# Side-chain swaps in a minibinder for methionine synthase

The target is vitamin B12 dependent methionine synthase from Eubacteriales.

Target sequence: MSNFCKGADCMIETMLDDIPFEITDSQFLSAIKIPEDSSEADEAIRLLKEACYIARPKAIYIEAYVESRTEDAIVIDGKTFNSRLLSTKTKSTHRLFPYIATCGVEIEQWAGGITDPLKAYFADMIMQLALKSAVNGLVKHLTEKRLRGELSCMNPGALEDWPISEQKKLFSLFADTAGVKLTDSFLMIPVKSSSGIYFTSDKKFENCELCPRENCPSRRAAYRPDV

Starting binder: NKIEKFFKINPEAYDQIIKEFSKFFGKDYKKVKKKYNEIVKEFIEEYKDYEDDLKLYFAKLFQENFQSILYAILFEDASFEEILSLLFN

Predicted structure:
């Protein structure tokens, strides 16, 4: 784990770059809906083994505080984030954890060499699981080391109230973006990446917790209708 | 409309994948294709009035997440709102 200090008024960046990417063959095949006794299972498992050797899922976060607040915005590190919900949902907390989490450029580069449609599906699912590992590792770290109470998350672009154009400002908080780049159209590369702000609240809030979907490969947290 | 144009450029590629994966997973291809087309229509309508750079972002985000979107259609009968949630994590 490495820490970075930027500028004269330093916010400490914490890199989690030793997050395990571990899944059993059976768990993987179940997640991607491939029968264990099929010939496709052997190929999927072979790709999983390659990916497990290569993958470096990672996350970086900072511990931040709201410098000022209006009805429609908060200021972090001299930068104004325009969101009414972000302003209201963070009123009861003094600590915010802006973050970037990613499947890692290593596994994305590996997947980029795969052109067969079925293998590309397997590789896409593997990258999604690697991102899930990065997010889960970050959440575990924050819960055990940094936070008390329920952990909530907001993400640029998830709701109209906090538009995706603000993702550029979120990224500007970081000296190191864990290898994740933004295109001119705000797309994260690798696309299997997540960025946002974790914070504590009286009730847990995540964009996806309002979705009743089951077995979603992109889910950052299990569907929890009570959360 | 840049987002409409984006979806028209490669309709055969997406349709072939939808057909192959529906067959492979034992799903009704016509039902899956209908649901996919409904999601695309709703996606175009959702973002049609945005600036061109943002329309391009949304179109590319959809494209880069095609496998995850197809998974959600095939196995979760996902709504448009659930697909949007998927795209923004």
């Amino acid at each position: 784990m490495s820490n970075f200090c930027k500028g004269a008024d330093c916010m400490i960046e914490t890199m989690l770059d030793d997050i395990p990417f571990e899944i059993t063959d059976s768990q993987f095949l179940s997640a991607i809906k491939i029968p264990e006794d099929s010939s496709e299972a052997d190929e999927a498992i072979r790709l999983l083994k390659e990916a497990c050797y290569i993958a470096r899922p990672k996350a970086i976060y900072i511990e931040a505080y709201v410098e000022s607040r209006t009805e429609d915005a908060i200021v972090i590190d001299g930068k104004t984030f325009n969101s009414r919900l972000l302003s209201t949902k963070t009123k009861s907390t003094h600590r915010l954890f802006p973050y970037i989490a990613t499947c890692g450029v290593e596994i994305e580069q590996w997947a980029g060499g795969i052109t067969d449609p079925l293998k590309a599906y397997f590789a896409d699912m593997i990258m999604q699981l690697a991102l899930k590992s990065a997010v889960n590792g970050l959440v575990k770290h924050l819960t055990e080391k940094r936070l008390r109470g329920e952990l909530s998350c907001m993400n640029p672009g998830a709701l109209e109230d906090w538009p995706i154009s603000e993702q550029k400002k979120l990224f500007s908080l970081f000296a190191d973006t864990a290898g994740v780049k933004l295109t001119d159209s705000f797309l994260m590369i690798p696309v299997k990446s997540s960025s946002g702000i974790y914070f504590t609240s009286d009730k847990k809030f995540e964009n996806c917790e309002l979705c009743p979907r089951e077995n979603c490969p992109s889910r950052r947290a299990a569907y929890r209708p009570d959360v | 409309n840049k987002i409409e144009k984006f979806f028209k450029i490669n309709p055969e590629a997406y349709d072939q994948i939808i057909k192959e994966f529906s067959k492979f997973f034992g799903k009704d291809y016509k039902k899956v294709k209908k649901k996919y087309n409904e999601i695309v229509k709703e996606f175009i309508e959702e973002y049609k009035d945005y600036e061109d750079d943002l329309k391009l972002y949304f179109a590319k985000l959809f494209q880069e997440n095609f496998q995850s979107i197809l998974y959600a259609i095939l196995f979760e009968d996902a709504s448009f709102e659930e697909i949007l949630s998927l795209l923004f994590n």

All structures and outcomes here are computed predictions, not measurements.

## Mutant 1

The binder gets glutamate in place of Phe75, tyrosine in place of Ser85 and aspartate in place of Asn89. This set is predicted to fall far short of the parent sequence, the best design so far. Phe75 lies against the target's Lys33, while the other two positions contribute little contact. The mutant has no reliable pose, so the cause stays open.

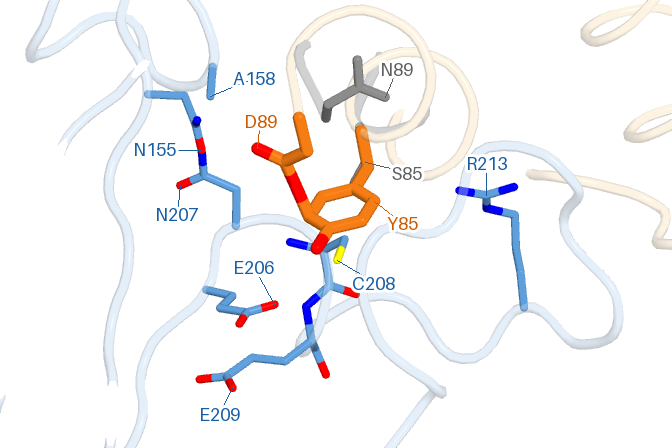
Aspartate at 89 and tyrosine at 85, overlaid on the parent's pose near target Asn155, Cys208 and Arg213, with old side chains gray, new ones orange and target residues blue. Here and below, any dashes link polar atoms that lie close in one sampled model; the text follows the consensus of the predictions, so the two can differ.

## Mutant 2

Isoleucine in place of Tyr57, tryptophan in place of Tyr71 and isoleucine in place of Phe75 sharply reduce predicted binding. Tyr57 spans the target's Ile164, Ser185, Phe186 and Leu187. Tyr71 meets target Lys33, Tyr121 and Met125 and hydrogen-bonds to the backbone of Ala31. No dependable pose emerges, perhaps because so much aromatic packing changes at once.

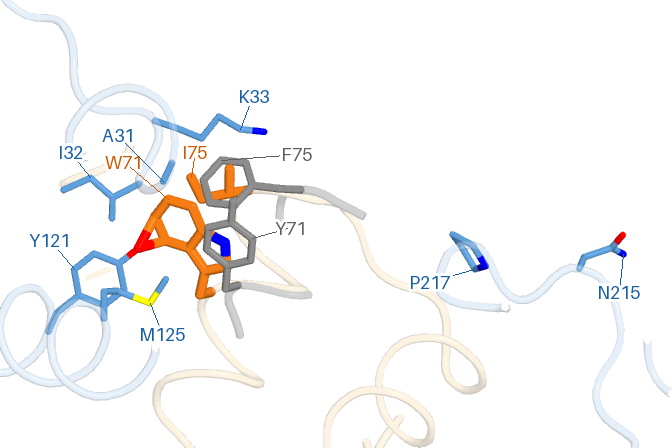
Tryptophan at 71 and isoleucine at 75, with target Ala31, Lys33, Tyr121 and Met125.

## Mutant 3

With glycine in place of Glu76, lysine in place of Phe88 and glutamine in place of Asn89, the binder should come out far behind the parent sequence. Of the three, only Phe88 has a steady contact, resting on the target's Gly157 and Ala158. Glycine could also loosen the binder's loop, but with the placement uncertain, that is a guess.

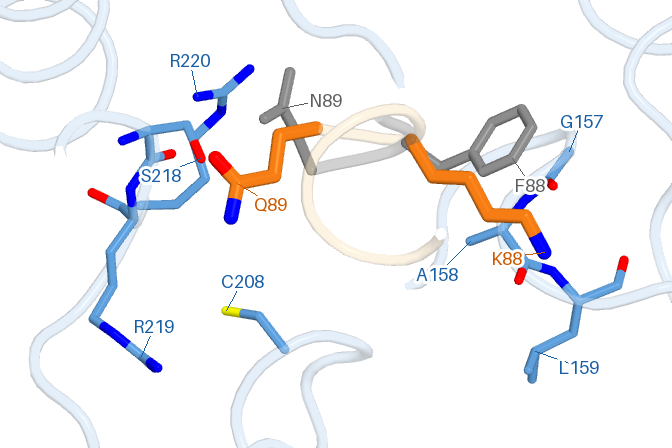
Glutamine at 89 and lysine at 88, overlaid on the parent's pose near target Gly157, Ala158 and Arg220.

## Mutant 4

Isoleucine in place of Phe24, arginine in place of Tyr57 and proline in place of Phe88 severely compromise predicted affinity. The swaps remove rings from separate target patches: Ile34 and Glu40, the Phe186 region, and Gly157 and Ala158. Proline may also distort the binder's last helix. No convincing complex forms.

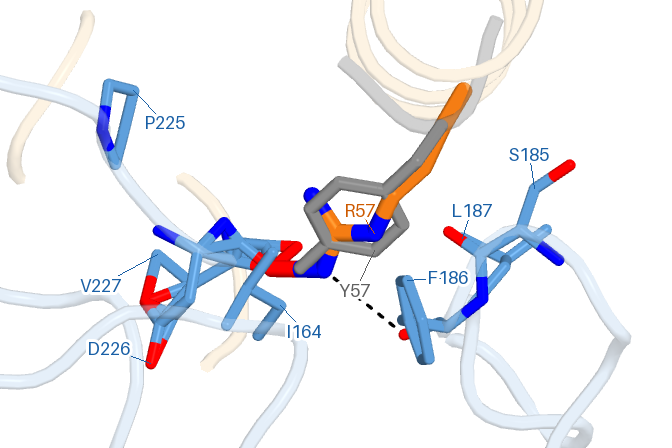
Arginine at 57, with target Ile164, Ser185, Phe186 and Leu187.

## Mutant 5

Tyrosine in place of Phe24, methionine in place of Ala72 and histidine in place of Leu86 look very unfavorable to modelled binding. Phe24 gains only a hydroxyl, Ala72 has no lasting target contact, and Leu86 just grazes the target's Gln128. These contacts don't explain why the pose becomes unreliable.

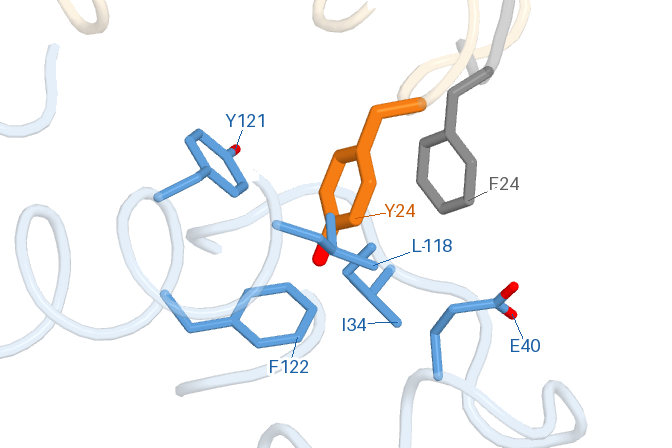
Tyrosine at 24, overlaid on the parent's pose near target Ile34, Glu40 and Leu118.

## Mutant 6

The variant with tyrosine in place of Leu54, aspartate in place of Asn65 and histidine in place of Leu86 is a much weaker predicted binder. Leu54 leans on the target's Phe186, and Asn65 brushes target Val191 and Lys192. Again there is no trustworthy pose. Histidine at 86 recurs from mutant 5, making it a suspect, though it is never tested alone.

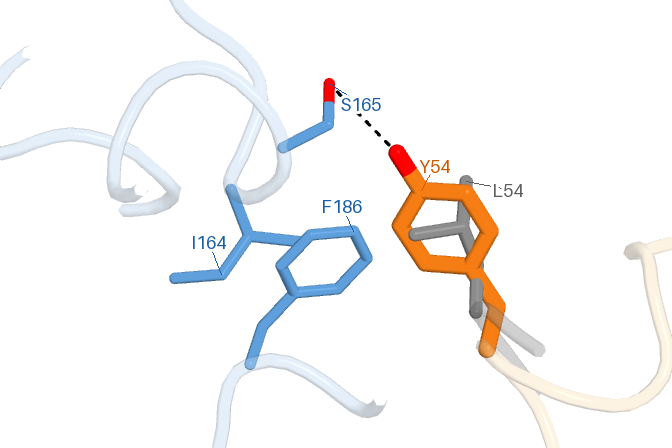
Tyrosine at 54, with target Ile164, Ser165 and Phe186.

## Mutant 7

Tryptophan in place of Phe21, valine in place of Phe24 and leucine in place of Tyr57 are computed to underperform the parent sequence badly. Phe21 sits against the target's Pro117 and Tyr121, where tryptophan needs more room, while the other swaps shrink rings to aliphatic groups. The pose is uncertain, suggesting that hydrophobicity alone may not be enough.

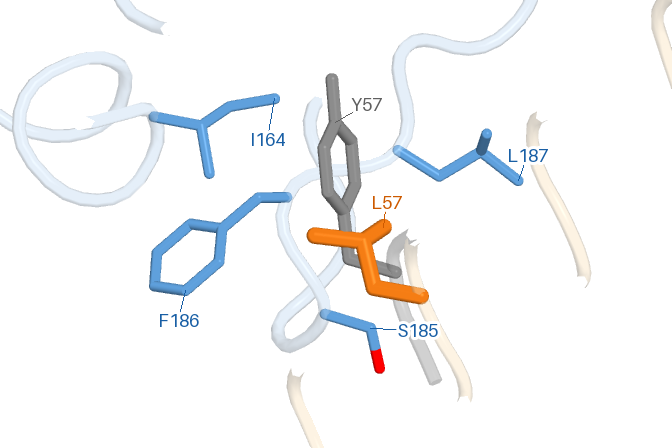
Leucine at 57, with target Ile164, Ser185, Phe186 and Leu187.

## Mutant 8

What isoleucine in place of Phe24, leucine in place of Phe25 and phenylalanine in place of Tyr50 do is cut predicted binding steeply. The neighboring phenylalanines together cover the target's Ile34, with Phe25 also reaching Lys33 and Tyr121. Tyr50 only skims target Glu160. Smaller side chains may leave the Ile34 patch poorly covered, though no firm pose confirms it.

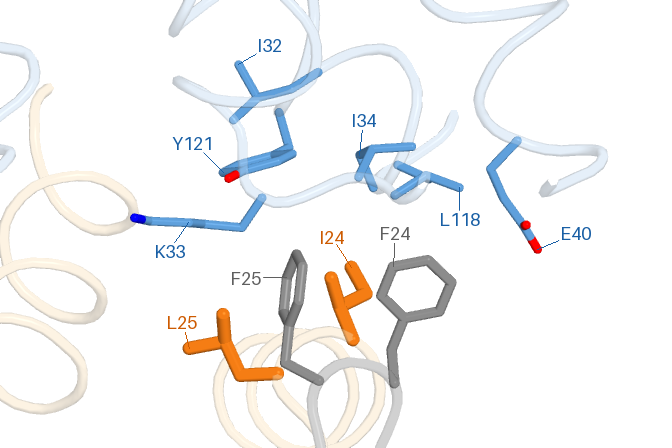
Isoleucine at 24 and leucine at 25, overlaid on the parent's pose near target Lys33, Ile34 and Tyr121.

## Mutant 9

Given threonine in place of Phe21, leucine in place of Glu64 and asparagine in place of Tyr71, the binder should trail the parent sequence by a wide margin. Both old rings touch the target's Tyr121, and Glu64 rests on target Val191. Small polar replacements probably cannot supply the same packing, and the binder finds no secure placement.

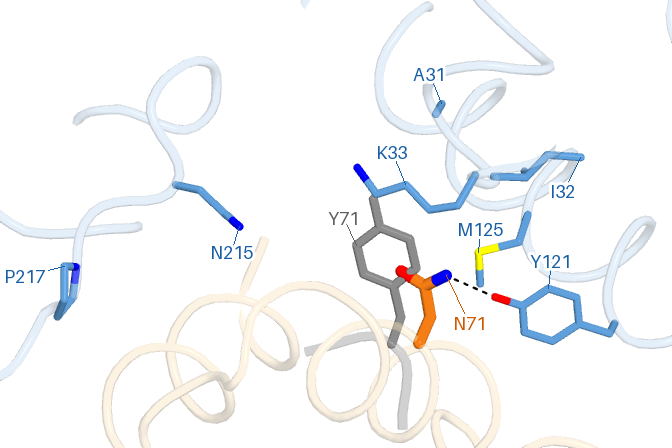
Asparagine at 71, with target Ala31, Lys33, Tyr121 and Met125.

## Mutant 10

Glutamate in place of Leu54, isoleucine in place of Ala59 and aspartate in place of Glu82 boost predicted affinity. Position 54 shifts from the target's Phe186 to Ile164, while position 59 still has no steady contact. Unlike its longer predecessor, Asp82 hydrogen-bonds to target Ser218, whose hydroxyl is a natural partner for a carboxylate. Credit cannot be divided, and all three swaps enter the parent sequence.

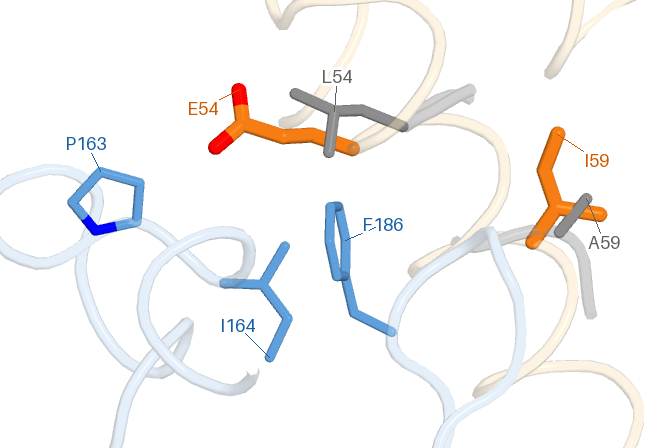
Glutamate at 54 and isoleucine at 59, with target Pro163, Ile164 and Phe186.

## Mutant 11

Leucine in place of Tyr50, lysine in place of Glu64 and histidine in place of Tyr71 appear favorable to modelled binding. Position 50 lets go of the target's Glu160. Lys64 keeps target Val191 and adds Leu187, plausibly through its long hydrocarbon stem.

His71 gives up the hydrogen bond to target Ala31 for one to Tyr121, keeps Lys33 and Met125, and adds Ile32. A compact polar ring may suit this site better than the tryptophan or asparagine tried earlier. Elsewhere, binder Asp53, Gln67 and Ser68 gain contacts with target Phe186, Tyr121 and Asp124, respectively. All three swaps are carried forward.

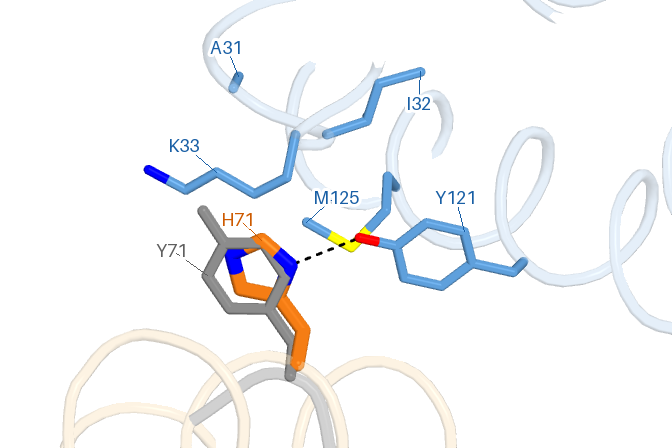
Histidine at 71, with target Ala31, Ile32, Lys33, Tyr121 and Met125.

## Mutant 12

The variant with methionine in place of Tyr47, histidine in place of Glu54 and proline in place of Lys60 is a weaker predicted binder. Position 47 has no steady contact either way. His54 touches the target's Pro163 and Ile164 but lacks the hydrogen bond Glu54 makes to Ser165 in this parent. Pro60 still meets target Leu187, yet may strain the binder's third helix, which carries much of the interface.

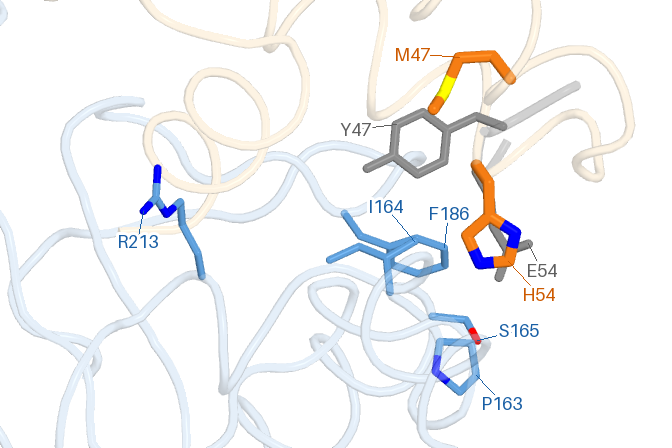
Histidine at 54 and methionine at 47, with target Pro163, Ile164, Ser165 and Arg213.

## Mutant 13

Isoleucine in place of Phe21, leucine in place of Phe58 and proline in place of Leu86 are predicted to underperform the parent sequence. Ile21 keeps the target's Tyr121 but trades Pro117 for Leu118, and positions 58 and 86 lose their faint contacts. Binder Lys60 and His71 slip off target Leu187 and Lys33, although new contacts form with target Phe122 and Ser194. The lost rings or another helical proline could be responsible.

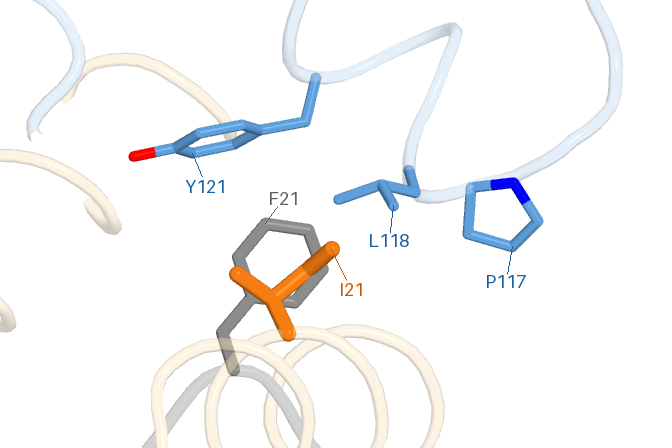
Isoleucine at 21, with target Pro117, Leu118 and Tyr121.

## Mutant 14

Glutamate in place of Lys60, aspartate in place of Ser79 and asparagine in place of Phe88 leave predicted binding about as it was. Glu60 exchanges packing on the target's Leu187 for a hydrogen bond to Ser185, and position 79 stays uninvolved. Asn88 keeps target Ala158 but loses Gly157, while the backbone of binder Asn89 bonds to target Ser194. A ring at 88 seems dispensable here. The parent sequence stays.

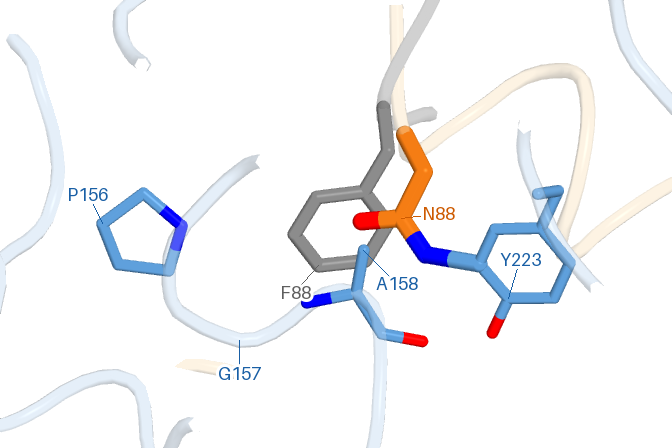
Asparagine at 88, with target Pro156, Gly157 and Ala158.

## Mutant 15

With aspartate in place of Glu51, glutamate in place of Lys60 and aspartate in place of Gln63, the binder should come out roughly level with the parent sequence. Positions 51 and 63 make no steady contact. This time Glu60 both bonds to the target's Ser185 and keeps Leu187, but binder Asp53 loses target Phe186. Position 60 apparently accepts either charge, and nothing is adopted.

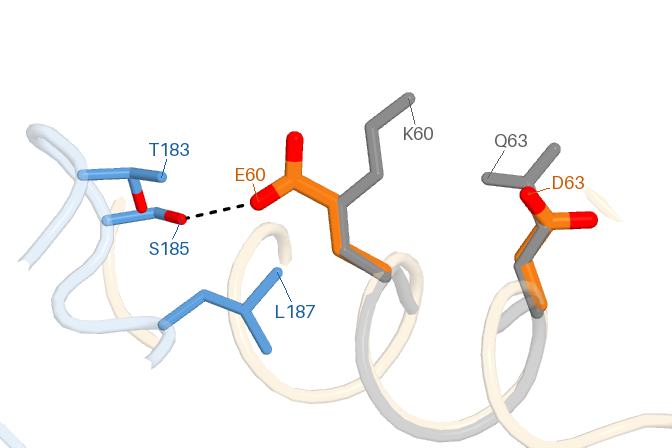
Glutamate at 60 and aspartate at 63, with target Thr183, Ser185 and Leu187.

## Mutant 16

Glutamate in place of Leu56, leucine in place of Glu81 and phenylalanine in place of Leu86 largely spare predicted affinity. Position 56 still rests on the target's Ser185, and position 86 still only grazes target Gln128. Leu81 finds target Cys208 and Cys216, but this extra packing brings no evident net gain, and the parent sequence stands.

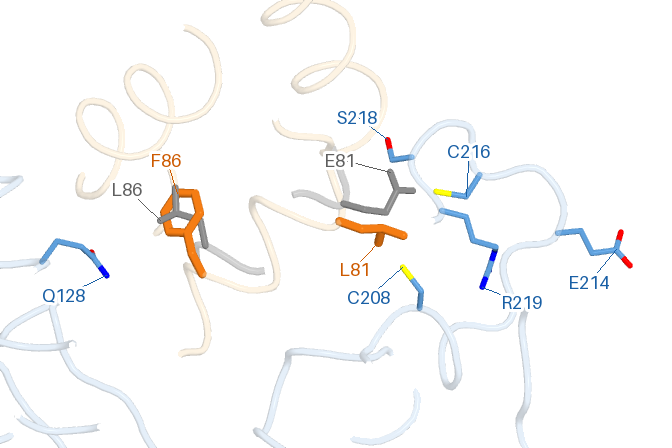
Leucine at 81 and phenylalanine at 86, with target Gln128, Cys208 and Cys216.

## Mutant 17

Alanine in place of Pro11, leucine in place of Gln67 and asparagine in place of Phe88 look favorable to modelled binding. Leu67 keeps the target's Tyr121 and Asp124 and adds Ala120, so a nonpolar side chain may suit this helix face. Binder Ser68 gains a hydrogen bond to target Gln128, and Asn88 again touches only target Ala158.

Ala11 has no steady contact but could stabilize the binder's first helix. Since Asn88 also appears in the level mutant 14, the other swaps are likelier contributors. All three are kept.

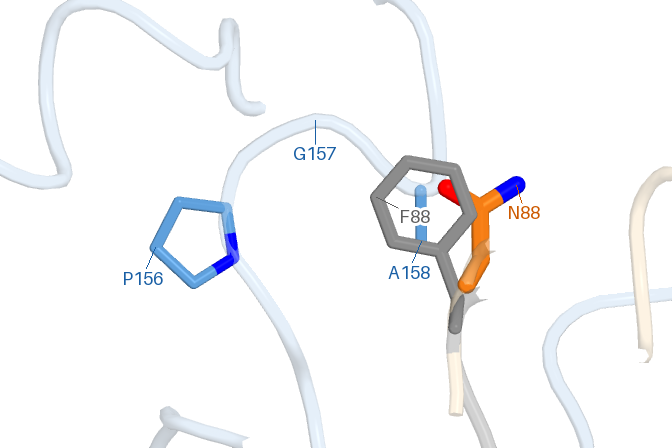
Asparagine at 88, alongside target Pro156, Gly157 and Ala158.

## Mutant 18

The variant with lysine in place of Glu81, phenylalanine in place of Leu86 and glutamine in place of Asn89 is a roughly equivalent predicted binder. Lys81 forfeits a salt bridge to the target's Arg213 and packing on Cys216. Phe86 settles against target Gln128, while binder Ser68 loses its bond to that residue. Gln89 retains the backbone bond to target Ser194. The lost contacts may be minor or offset, and the parent sequence is unchanged.

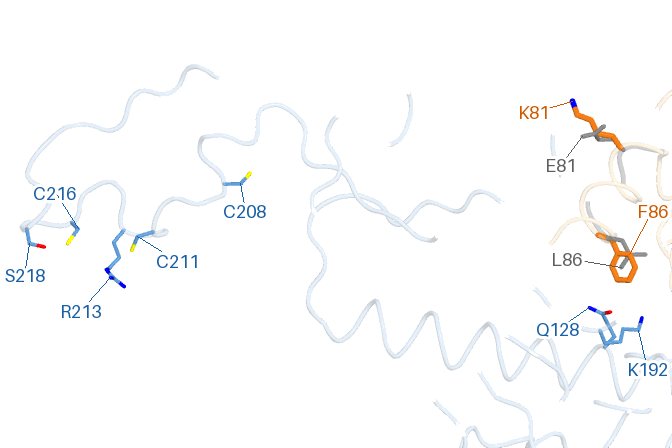
Lysine at 81 and phenylalanine at 86, with target Gln128, Arg213 and Cys216.

## What this target wants

The best design is mutant 17, which also carries the swaps of mutants 10 and 11. Its modelled interface is confident, and it is predicted to bind far better than the starting binder.

Final sequence: NKIEKFFKINAEAYDQIIKEFSKFFGKDYKKVKKKYNEIVKEFIEEYKDLEDDEKLYFIKLFQKNFLSILHAILFEDASFEDILSLLNN

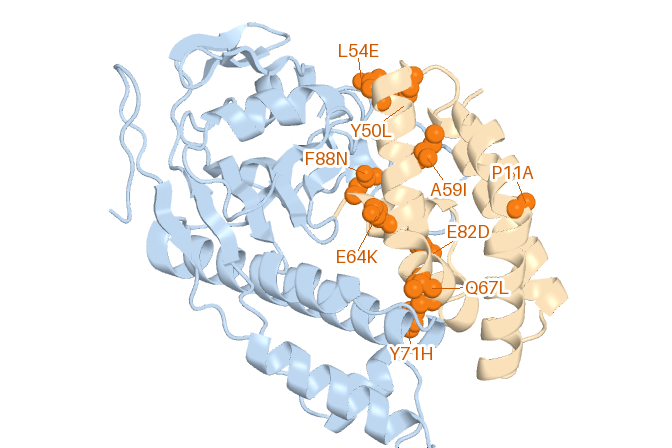
The final complex, with the target pale blue, the binder pale orange and side chains that differ from the start as orange spheres.

The predictions favor aromatic anchors: binder Phe21, Phe24 and Phe25 over the target's Ile34, Pro117 and Tyr121, Tyr57 across target Ile164, Phe186 and Leu187, and Phe75 on target Lys33. Every mutant replacing one of these fares worse, though always with other swaps present.

Along the binder's third helix, they favor nonpolar Leu67 and compact His71 beside target Tyr121, long-stemmed Lys64 on target Val191, and Glu54 near target Ile164. Small polar side chains supply hydrogen bonds: Ser68 to target Asp124, Gln128 and Lys192, and Asp82 to target Ser218. Binder Glu42, Glu46 and Glu81 pair with target Arg213, although Glu81 appears replaceable, and positions 56 and 60 also tolerate changes in charge.

The predictions argue against trading the anchor rings for smaller side chains, putting rings at 54, using tryptophan or asparagine at 71, and adding prolines within helices. Because every swap comes with others, these are tendencies of combinations rather than rules for single residues.